Biochemist: The target is a YCII-related domain-containing protein from Acidobacteriaceae.

Target sequence: MPPTRPRAENIPRNLKPYFIALFRAGERWNQTEGAEDLPAQQLTFLRTQFEAGVYRAAGPITDGGPISAMAIIEADSLEAAKSVAAQDPAVVAARLVVEVHTALLPALDAVRAEY

Starting minibinder: SEEEVRKEAERQKKSLLREVETLLKKIEFESEEAYEEARDLVEREIEKIFKKIDFGNAEEAEKSLPRLMAAQYFAIPVLALQ

Predicted complex (target, then binder):
């Protein structure tokens, strides 16, 4: 077995780069008529991204503030993460607007929670 | 105005309930009971969310409604993934 390497003081243990998508209401937040399929389209999109390991978490933010939802994205670059988040059907329909930020988090490898 | 925000909120709640019904019918549940439980849970949560809106403060209600609706675009699919 390889010997345990001493930790460099400027390298955080267990921190890994992720991208954080933050979602707010878009200009068309209330244009729901004739779009009854949008939630199913979004479910398909989210399922695809979770199965591919691109979305590692997603859900509503429930504090009543201007940020309504978030996702944690694993991607090769900020631009790739922005591109994936922009494909969300609710973002395409302008029901949501998304902004994407860089972050460091402990590795999420152990969590593929059902529920 | 308060009346305008109430009408918009009712319209959006009805639209959301219709969207939930459409989504849930596309999911394969283990039983009719499992489908009914999921439907009832989501409908109760939607009613609770809309009951929290203070229409007596129309300016704050106008800000709250878009935020609540935006959150539901994730809440509904996240429940369906479970």
């Amino acid at each position: 077995m390889p010997p345990t390497r001493p930790r460099a003081e400027n390298i955080p243990r267990n921190l890994k780069p992720y991208f954080i998508a933050l979602f707010r209401a878009g200009e068309r937040w209330n244009q729901t008529e004739g779009a009854e399929d949008l939630p199913a389209q979004q479910l398909t999109f989210l399922r695809t991204q979770f199965e591919a390991g691109v979305y590692r978490a997603a859900g509503p933010i429930t504090d009543g503030g201007p940020i309504s939802a978030m996702a944690i994205i694993e991607a090769d670059s900020l631009e790739a993460a922005k591109s994936v988040a922009a494909q969300d059907p609710a973002v395409v329909a302008a029901r949501l607007v998304v902004e994407v930020h860089t972050a460091l988090l402990p590795a999420l490898d152990a969590v593929r929670a059902e529920y | 105005s308060e009346e305008e925000v109430r009408k918009e909120a009712e319209r959006q709640k009805k639209s959301l309930l219709r969207e939930v019904e459409t989504l849930l019918k596309k999911i394969e549940f283990e039983s009719e009971e499992a489908y009914e439980e999921a439907r009832d849970l989501v409908e109760r949560e939607i009613e609770k969310i809309f009951k929290k809106i203070d229409f007596g403060n129309a300016e704050e209600a106008e800000k709250s409604l878009p935020r609540l609706m935006a959150a539901q675009y994730f809440a509904i699919p996240v429940l369906a993934l479970q």

Structural biologist: All the structures and binding outcomes here are computed predictions, and none has been measured.

Biochemist: What happens with Pro66 to Asn, in the binder's third helix?

Structural biologist: Predicted binding is far weaker. The proline rests against the target's Trp29, whereas the asparagine variant cannot be placed reliably. A small polar amide may be a poor substitute for a rigid, nonpolar ring beside tryptophan.

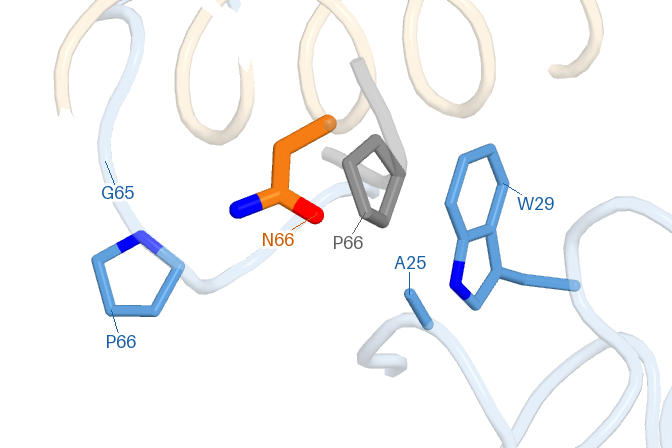
Pro66 to Asn near the target's Ala25 and Trp29, with the old side chain gray, the new one orange and target residues blue. Here and below, any dashes link polar atoms that lie close in one sampled model; the text goes by what most predictions agree on, which may be fewer bonds.

Biochemist: And Ala70 to Arg, a turn along that helix?

Structural biologist: That also ranks far worse. Alanine sits against the target's Ala25, and with arginine no dependable binding arrangement emerges. Perhaps the site has no room for a long, charged side chain.

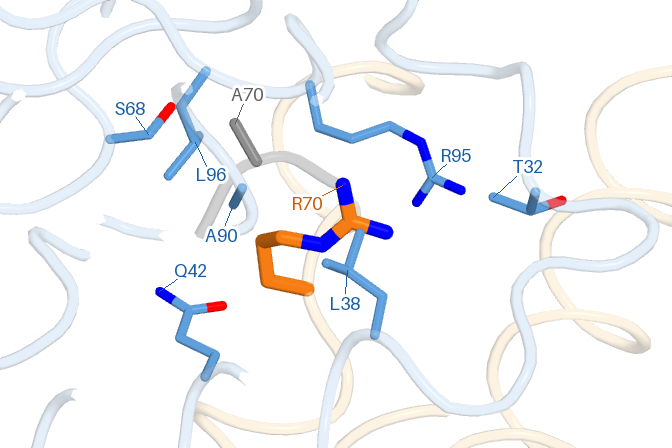
Ala70 to Arg, overlaid on the earlier design's pose, near the target's Ser68, Arg95 and Leu96.

Biochemist: What about its neighbor, Ala71 to Leu?

Structural biologist: It is predicted to impair binding. Either residue only grazes the target's Pro60, Ile61 and Ser68, but with leucine the binder repositions. It reaches the target's Thr62 while its Glu8 and Gln12 lose hydrogen bonds to the target's Asn30. The added bulk seems to displace the binder.

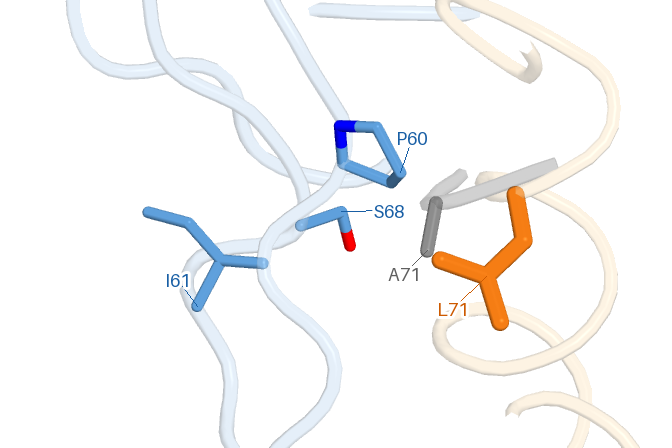
Ala71 to Leu beside the target's Pro60, Ile61 and Ser68.

Biochemist: How does Ala80 to Val fare, near the end of the third helix?

Structural biologist: It ranks better and becomes the incumbent, the design to beat. Both residues touch the target's Leu43, and valine may offer it more nonpolar surface. The binder's Arg67 also gains a hydrogen bond to the backbone of the target's Gly64, so the benefit could be indirect.

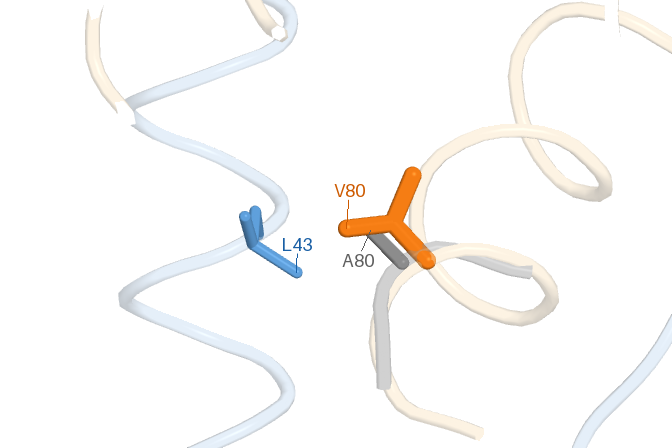
Ala80 to Val next to the target's Leu43.

Biochemist: With Val80 in place, what of Glu19 to Lys in the first helix, together with Phe74 to Trp in the third?

Structural biologist: Predicted binding is much weaker. Lysine stays against the target's Pro39 but forfeits glutamate's salt bridge to the target's Arg95. Tryptophan keeps phenylalanine's target partners, Phe23, Ala58, Gly59 and Ala69, and adds Leu46, Tyr55 and Pro60. Charge reversal or crowding could be responsible, and this pair cannot separate them.

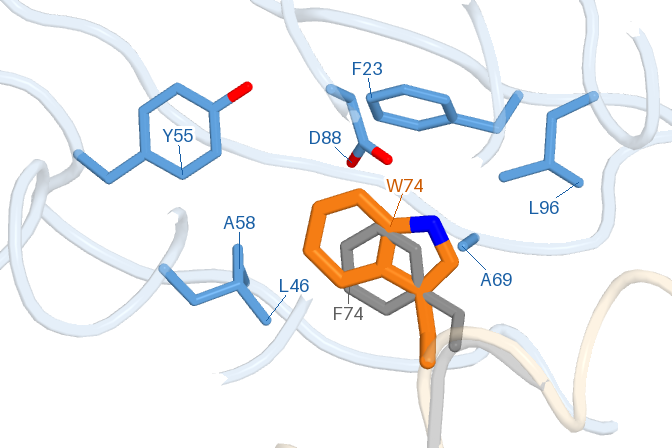
Phe74 to Trp among the target's Phe23, Leu46, Tyr55, Ala58 and Ala69.

Biochemist: Suppose the candidate carries Glu19 to Tyr and Ala70 to Thr?

Structural biologist: It ranks worse. Tyrosine retains the target's Pro39 without the salt bridge. Threonine keeps the target's Ala25, reaches Leu96 and hydrogen-bonds to Ser68. Meanwhile the binder's Ser15, Leu23 and Lys26 lose their links to the target's Thr32, Ala40 and Asp37, respectively. Neither mutation can be singled out.

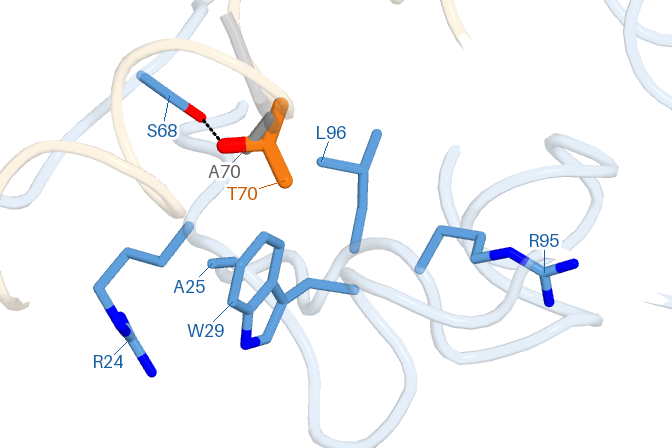
Ala70 to Thr near the target's Ala25, Ser68 and Leu96.

Biochemist: What does Leu23 to Phe do in the first helix?

Structural biologist: Predicted binding is weaker. Both side chains meet the target's Pro39, Ala40 and Leu43, and the binder's Tyr73 even gains a backbone hydrogen bond to the target's Gln42. The contacts don't explain the drop.

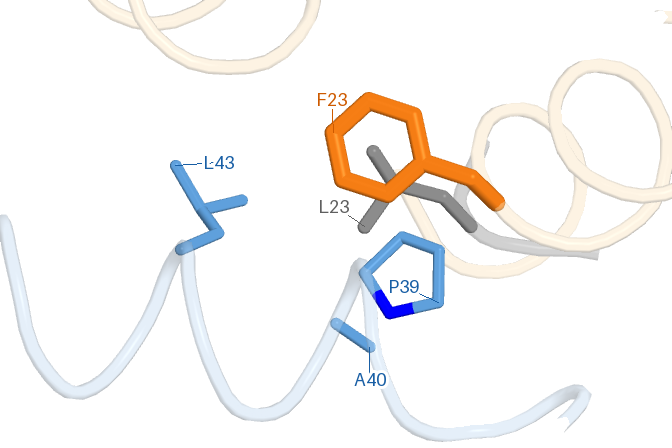
Leu23 to Phe facing the target's Pro39, Ala40 and Leu43.

Biochemist: And Glu19 to Tyr paired with Thr22 to Arg, both in that helix?

Structural biologist: The pair is predicted to improve binding, so both carry forward. Tyrosine again gives up the bridge to the target's Arg95, while arginine extends threonine's contact with the target's Glu36 to Pro39. A positive charge plausibly suits this acidic stretch. The binder's Ser15, Leu23 and Lys26 lose the same links as in the other tyrosine pair, so those losses alone don't decide the outcome. Neither mutation appears alone, leaving the credit shared.

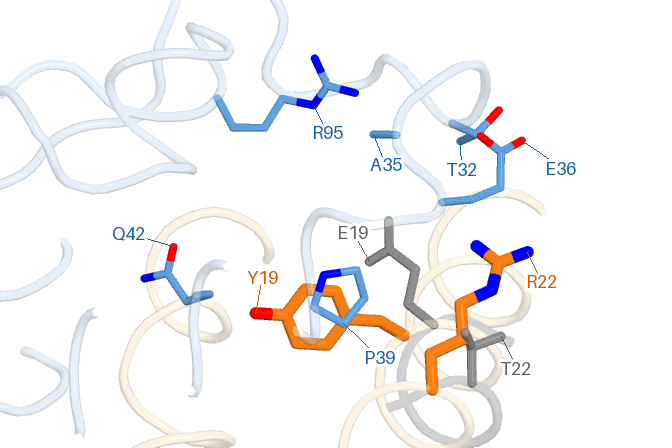
Glu19 to Tyr and Thr22 to Arg near the target's Glu36, Pro39 and Arg95.

Biochemist: Back in the third helix, how about Pro66 to Lys?

Structural biologist: It ranks far below the incumbent. Lysine keeps the target's Trp29 and adds Ala25, but the binder's Gln12 no longer lies against that tryptophan. Taken with asparagine, this suggests proline's compact shape or backbone constraint matters.

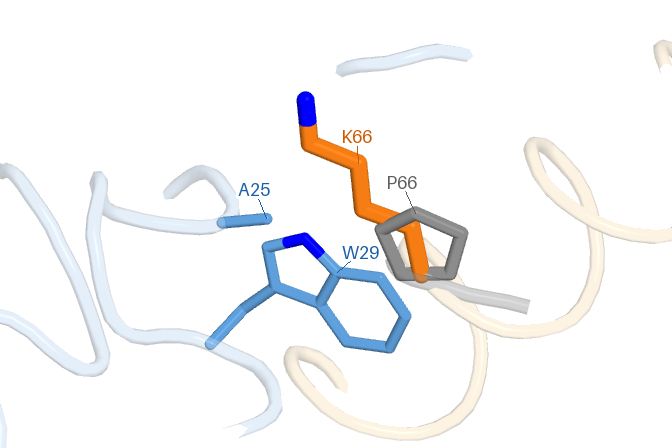
Pro66 to Lys beside the target's Ala25 and Trp29.

Biochemist: What about the proline farther along, Pro77 to Val?

Structural biologist: Predicted binding is weaker. The contact moves from the target's Leu46 to Gln42 and Leu43, and the binder's Arg67 loses its hydrogen bond to the target's Gly64. Proline tends to bend a helix, and that shape may help this one fit.

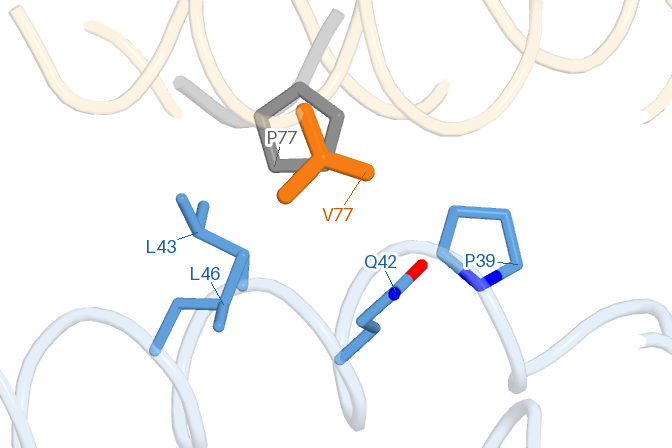
Pro77 to Val near the target's Gln42, Leu43 and Leu46.

Biochemist: How does Tyr19 to Gln compare?

Structural biologist: Predicted binding is stronger, making this the new incumbent. Tyrosine touches only the target's Pro39, while glutamine also reaches Ala35 and Glu36. The binder's Arg22 trades its Pro39 contact for a salt bridge with the target's Asp37, and its Arg11 hydrogen-bonds to the target's Asn30 and Thr32. A slimmer, neutral side chain may let the first helix settle along this loop.

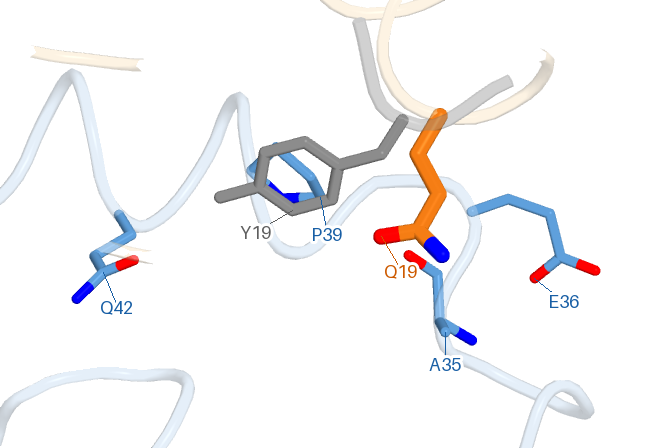
Tyr19 to Gln by the target's Ala35, Glu36 and Pro39.

Biochemist: And Val78 to Ile, in the third helix?

Structural biologist: It ranks about the same, so valine stays. Valine only brushes the target's Ala58, Gly59 and Pro60, and isoleucine is similarly marginal, with Leu46 in place of Pro60. The extra carbon apparently finds little to grip.

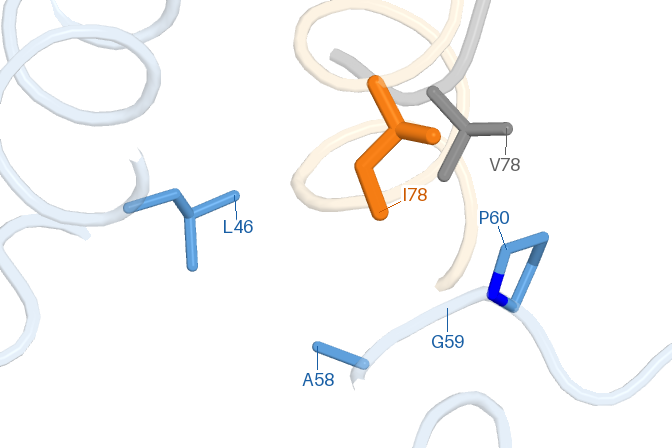
Val78 to Ile near the target's Leu46, Ala58, Gly59 and Pro60.

Biochemist: What about Leu41 to Glu, in the second helix?

Structural biologist: Predicted binding is essentially unchanged, and the incumbent stands. Neither residue makes lasting contact with the target, which probably explains why the new charge matters so little.

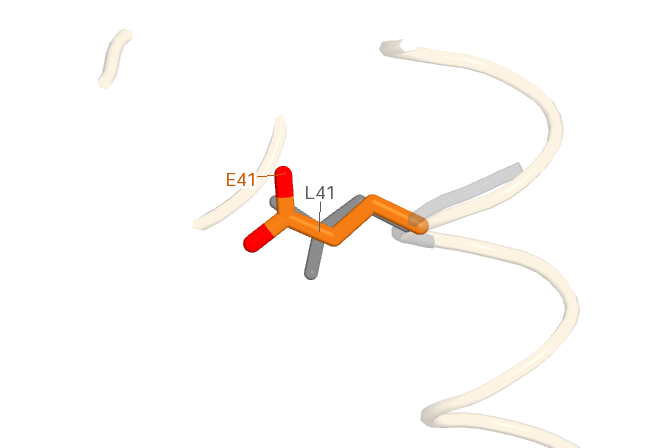
Leu41 to Glu, with no target residue close enough to draw.

Biochemist: What happens with Tyr73 to Ser, midway along the third helix?

Structural biologist: It is predicted to impair binding. Tyrosine spans the target's Leu38, Gln42, Ala90, Arg95 and Leu96, of which serine keeps only Leu96. The binder's Phe74 and Pro77 also lose the target's Leu46. The ring seems to fill this site and support its neighbors.

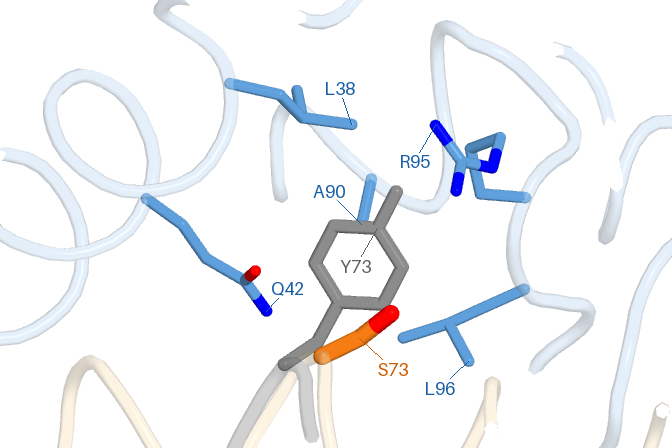
Tyr73 to Ser amid the target's Leu38, Gln42, Ala90, Arg95 and Leu96.

Biochemist: And Tyr73 to Leu together with Pro77 to Leu?

Structural biologist: That ranks far worse. The binder's Leu73 reaches only the target's Pro39 and Gln42. Its Leu77 adds those same residues to proline's partners, Leu43 and Leu46, but its Phe74 loses the target's Leu46 and Ala58. Nonpolar character alone seems insufficient, though the cost cannot be divided between the mutations.

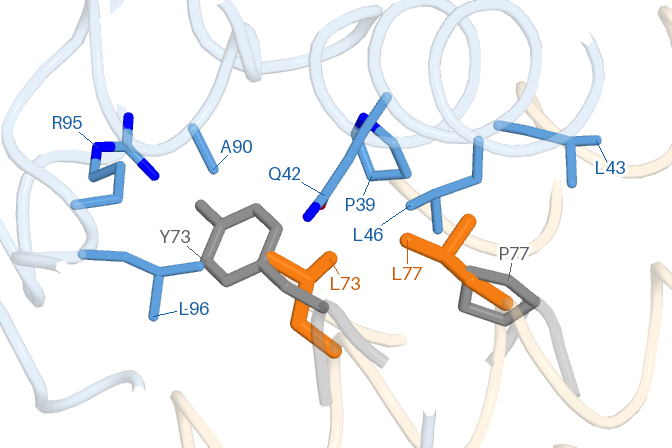
Tyr73 to Leu and Pro77 to Leu near the target's Pro39, Gln42, Leu43 and Leu46.

Biochemist: What if position 19 returns to its starting residue, Gln19 to Glu?

Structural biologist: Predicted binding is weaker. Glutamate keeps the target's Pro39 but loses Ala35 and Glu36, and the earlier bridge to Arg95 does not return. The side chains are nearly the same size, so repulsion from the target's Glu36 is a reasonable inference.

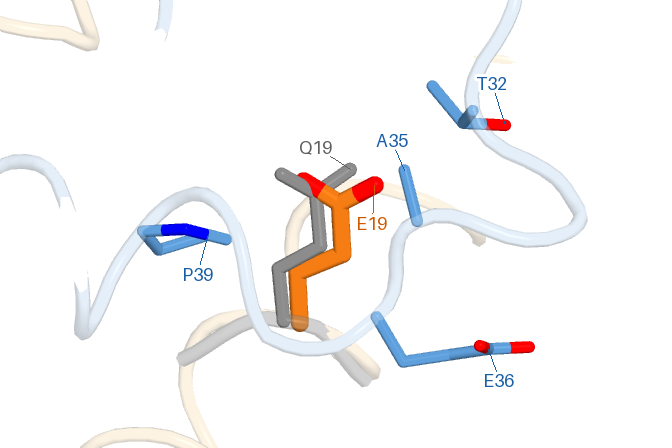
Gln19 to Glu near the target's Ala35, Glu36 and Pro39.

Biochemist: How does Ala71 to Leu fare in the present incumbent?

Structural biologist: It ranks far worse. Alanine now sits against the target's Ser68, whereas leucine only skims Pro60, Ile61 and Ser68. The binder again moves toward the target's Thr62, and its Arg11 and Gln12 lose their hydrogen bonds to the target loop bearing Asn30. Both backgrounds point to a need for something small here.

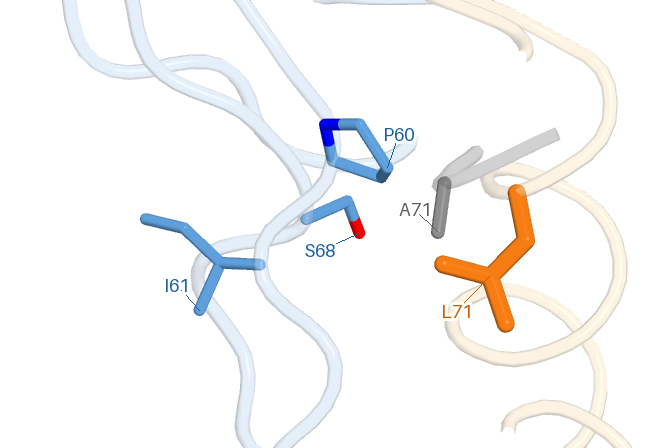
Ala71 to Leu alongside the target's Pro60, Ile61 and Ser68.

Biochemist: And Pro66 to Lys combined with Tyr73 to Asp?

Structural biologist: The combination is predicted to impair binding. Lysine again touches the target's Ala25 and Trp29, while the binder's Gln12 loses that tryptophan. Aspartate forms a salt bridge with the target's Arg95 and a backbone hydrogen bond to Gln42, keeping Ala90 and Leu96 but losing Leu38. The drop is milder than with lysine alone, but the incumbents differ, so aspartate cannot be credited with a rescue.

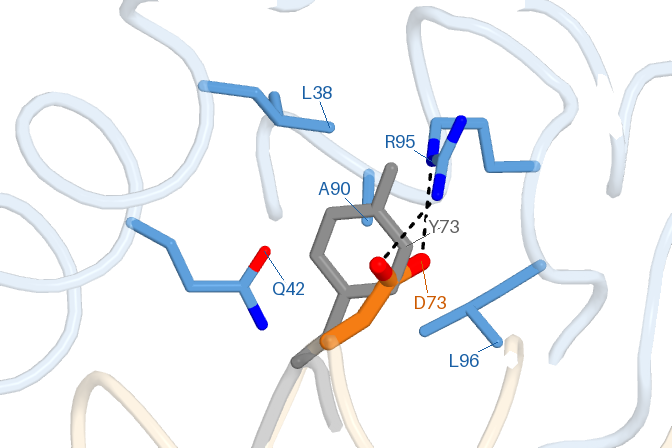
Tyr73 to Asp near the target's Gln42, Ala90, Arg95 and Leu96.

Biochemist: Which design comes out best overall?

Structural biologist: The one carrying Glu19 to Gln, Thr22 to Arg and Ala80 to Val. It ranks far better than the start, and its interface is predicted with confidence.

Final sequence: SEEEVRKEAERQKKSLLRQVERLLKKIEFESEEAYEEARDLVEREIEKIFKKIDFGNAEEAEKSLPRLMAAQYFAIPVLVLQ

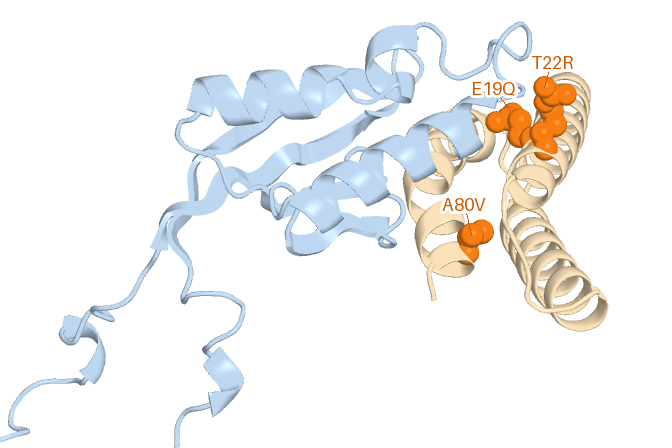
The final complex, with the target pale blue, the binder pale orange and side chains that differ from the start as orange spheres.

Biochemist: So what does this target want from a binder?

Structural biologist: The predictions favor a closely fitted, largely nonpolar third helix. The binder's Leu65, Pro66 and Met69 gather around the target's Trp29. Tyr73 provides a broad ring beside the target's Arg95 and Leu96, Phe74 lies against the target's Phe23 and Ala58 to Pro60, and Pro77 and Leu81 meet the target's Leu43. Valine is preferred to alanine at binder position 80, though it shows no steady contact in the final model.

From the first helix, they favor polar side chains along the target's Asn30 to Asp37: Arg11 and Gln12 for hydrogen bonds, neutral Gln19 beside the target's Glu36, and Arg22 to pair with its Asp37. Leucine at position 23 covers the target's Pro39, Ala40 and Leu43.

They argue against bulk at binder positions 70 and 71, replacing the prolines at 66 and 77, shrinking Tyr73, enlarging Leu23, or a negative charge at 19. Extra contacts alone are a poor guide, since several candidates gain them and still rank worse.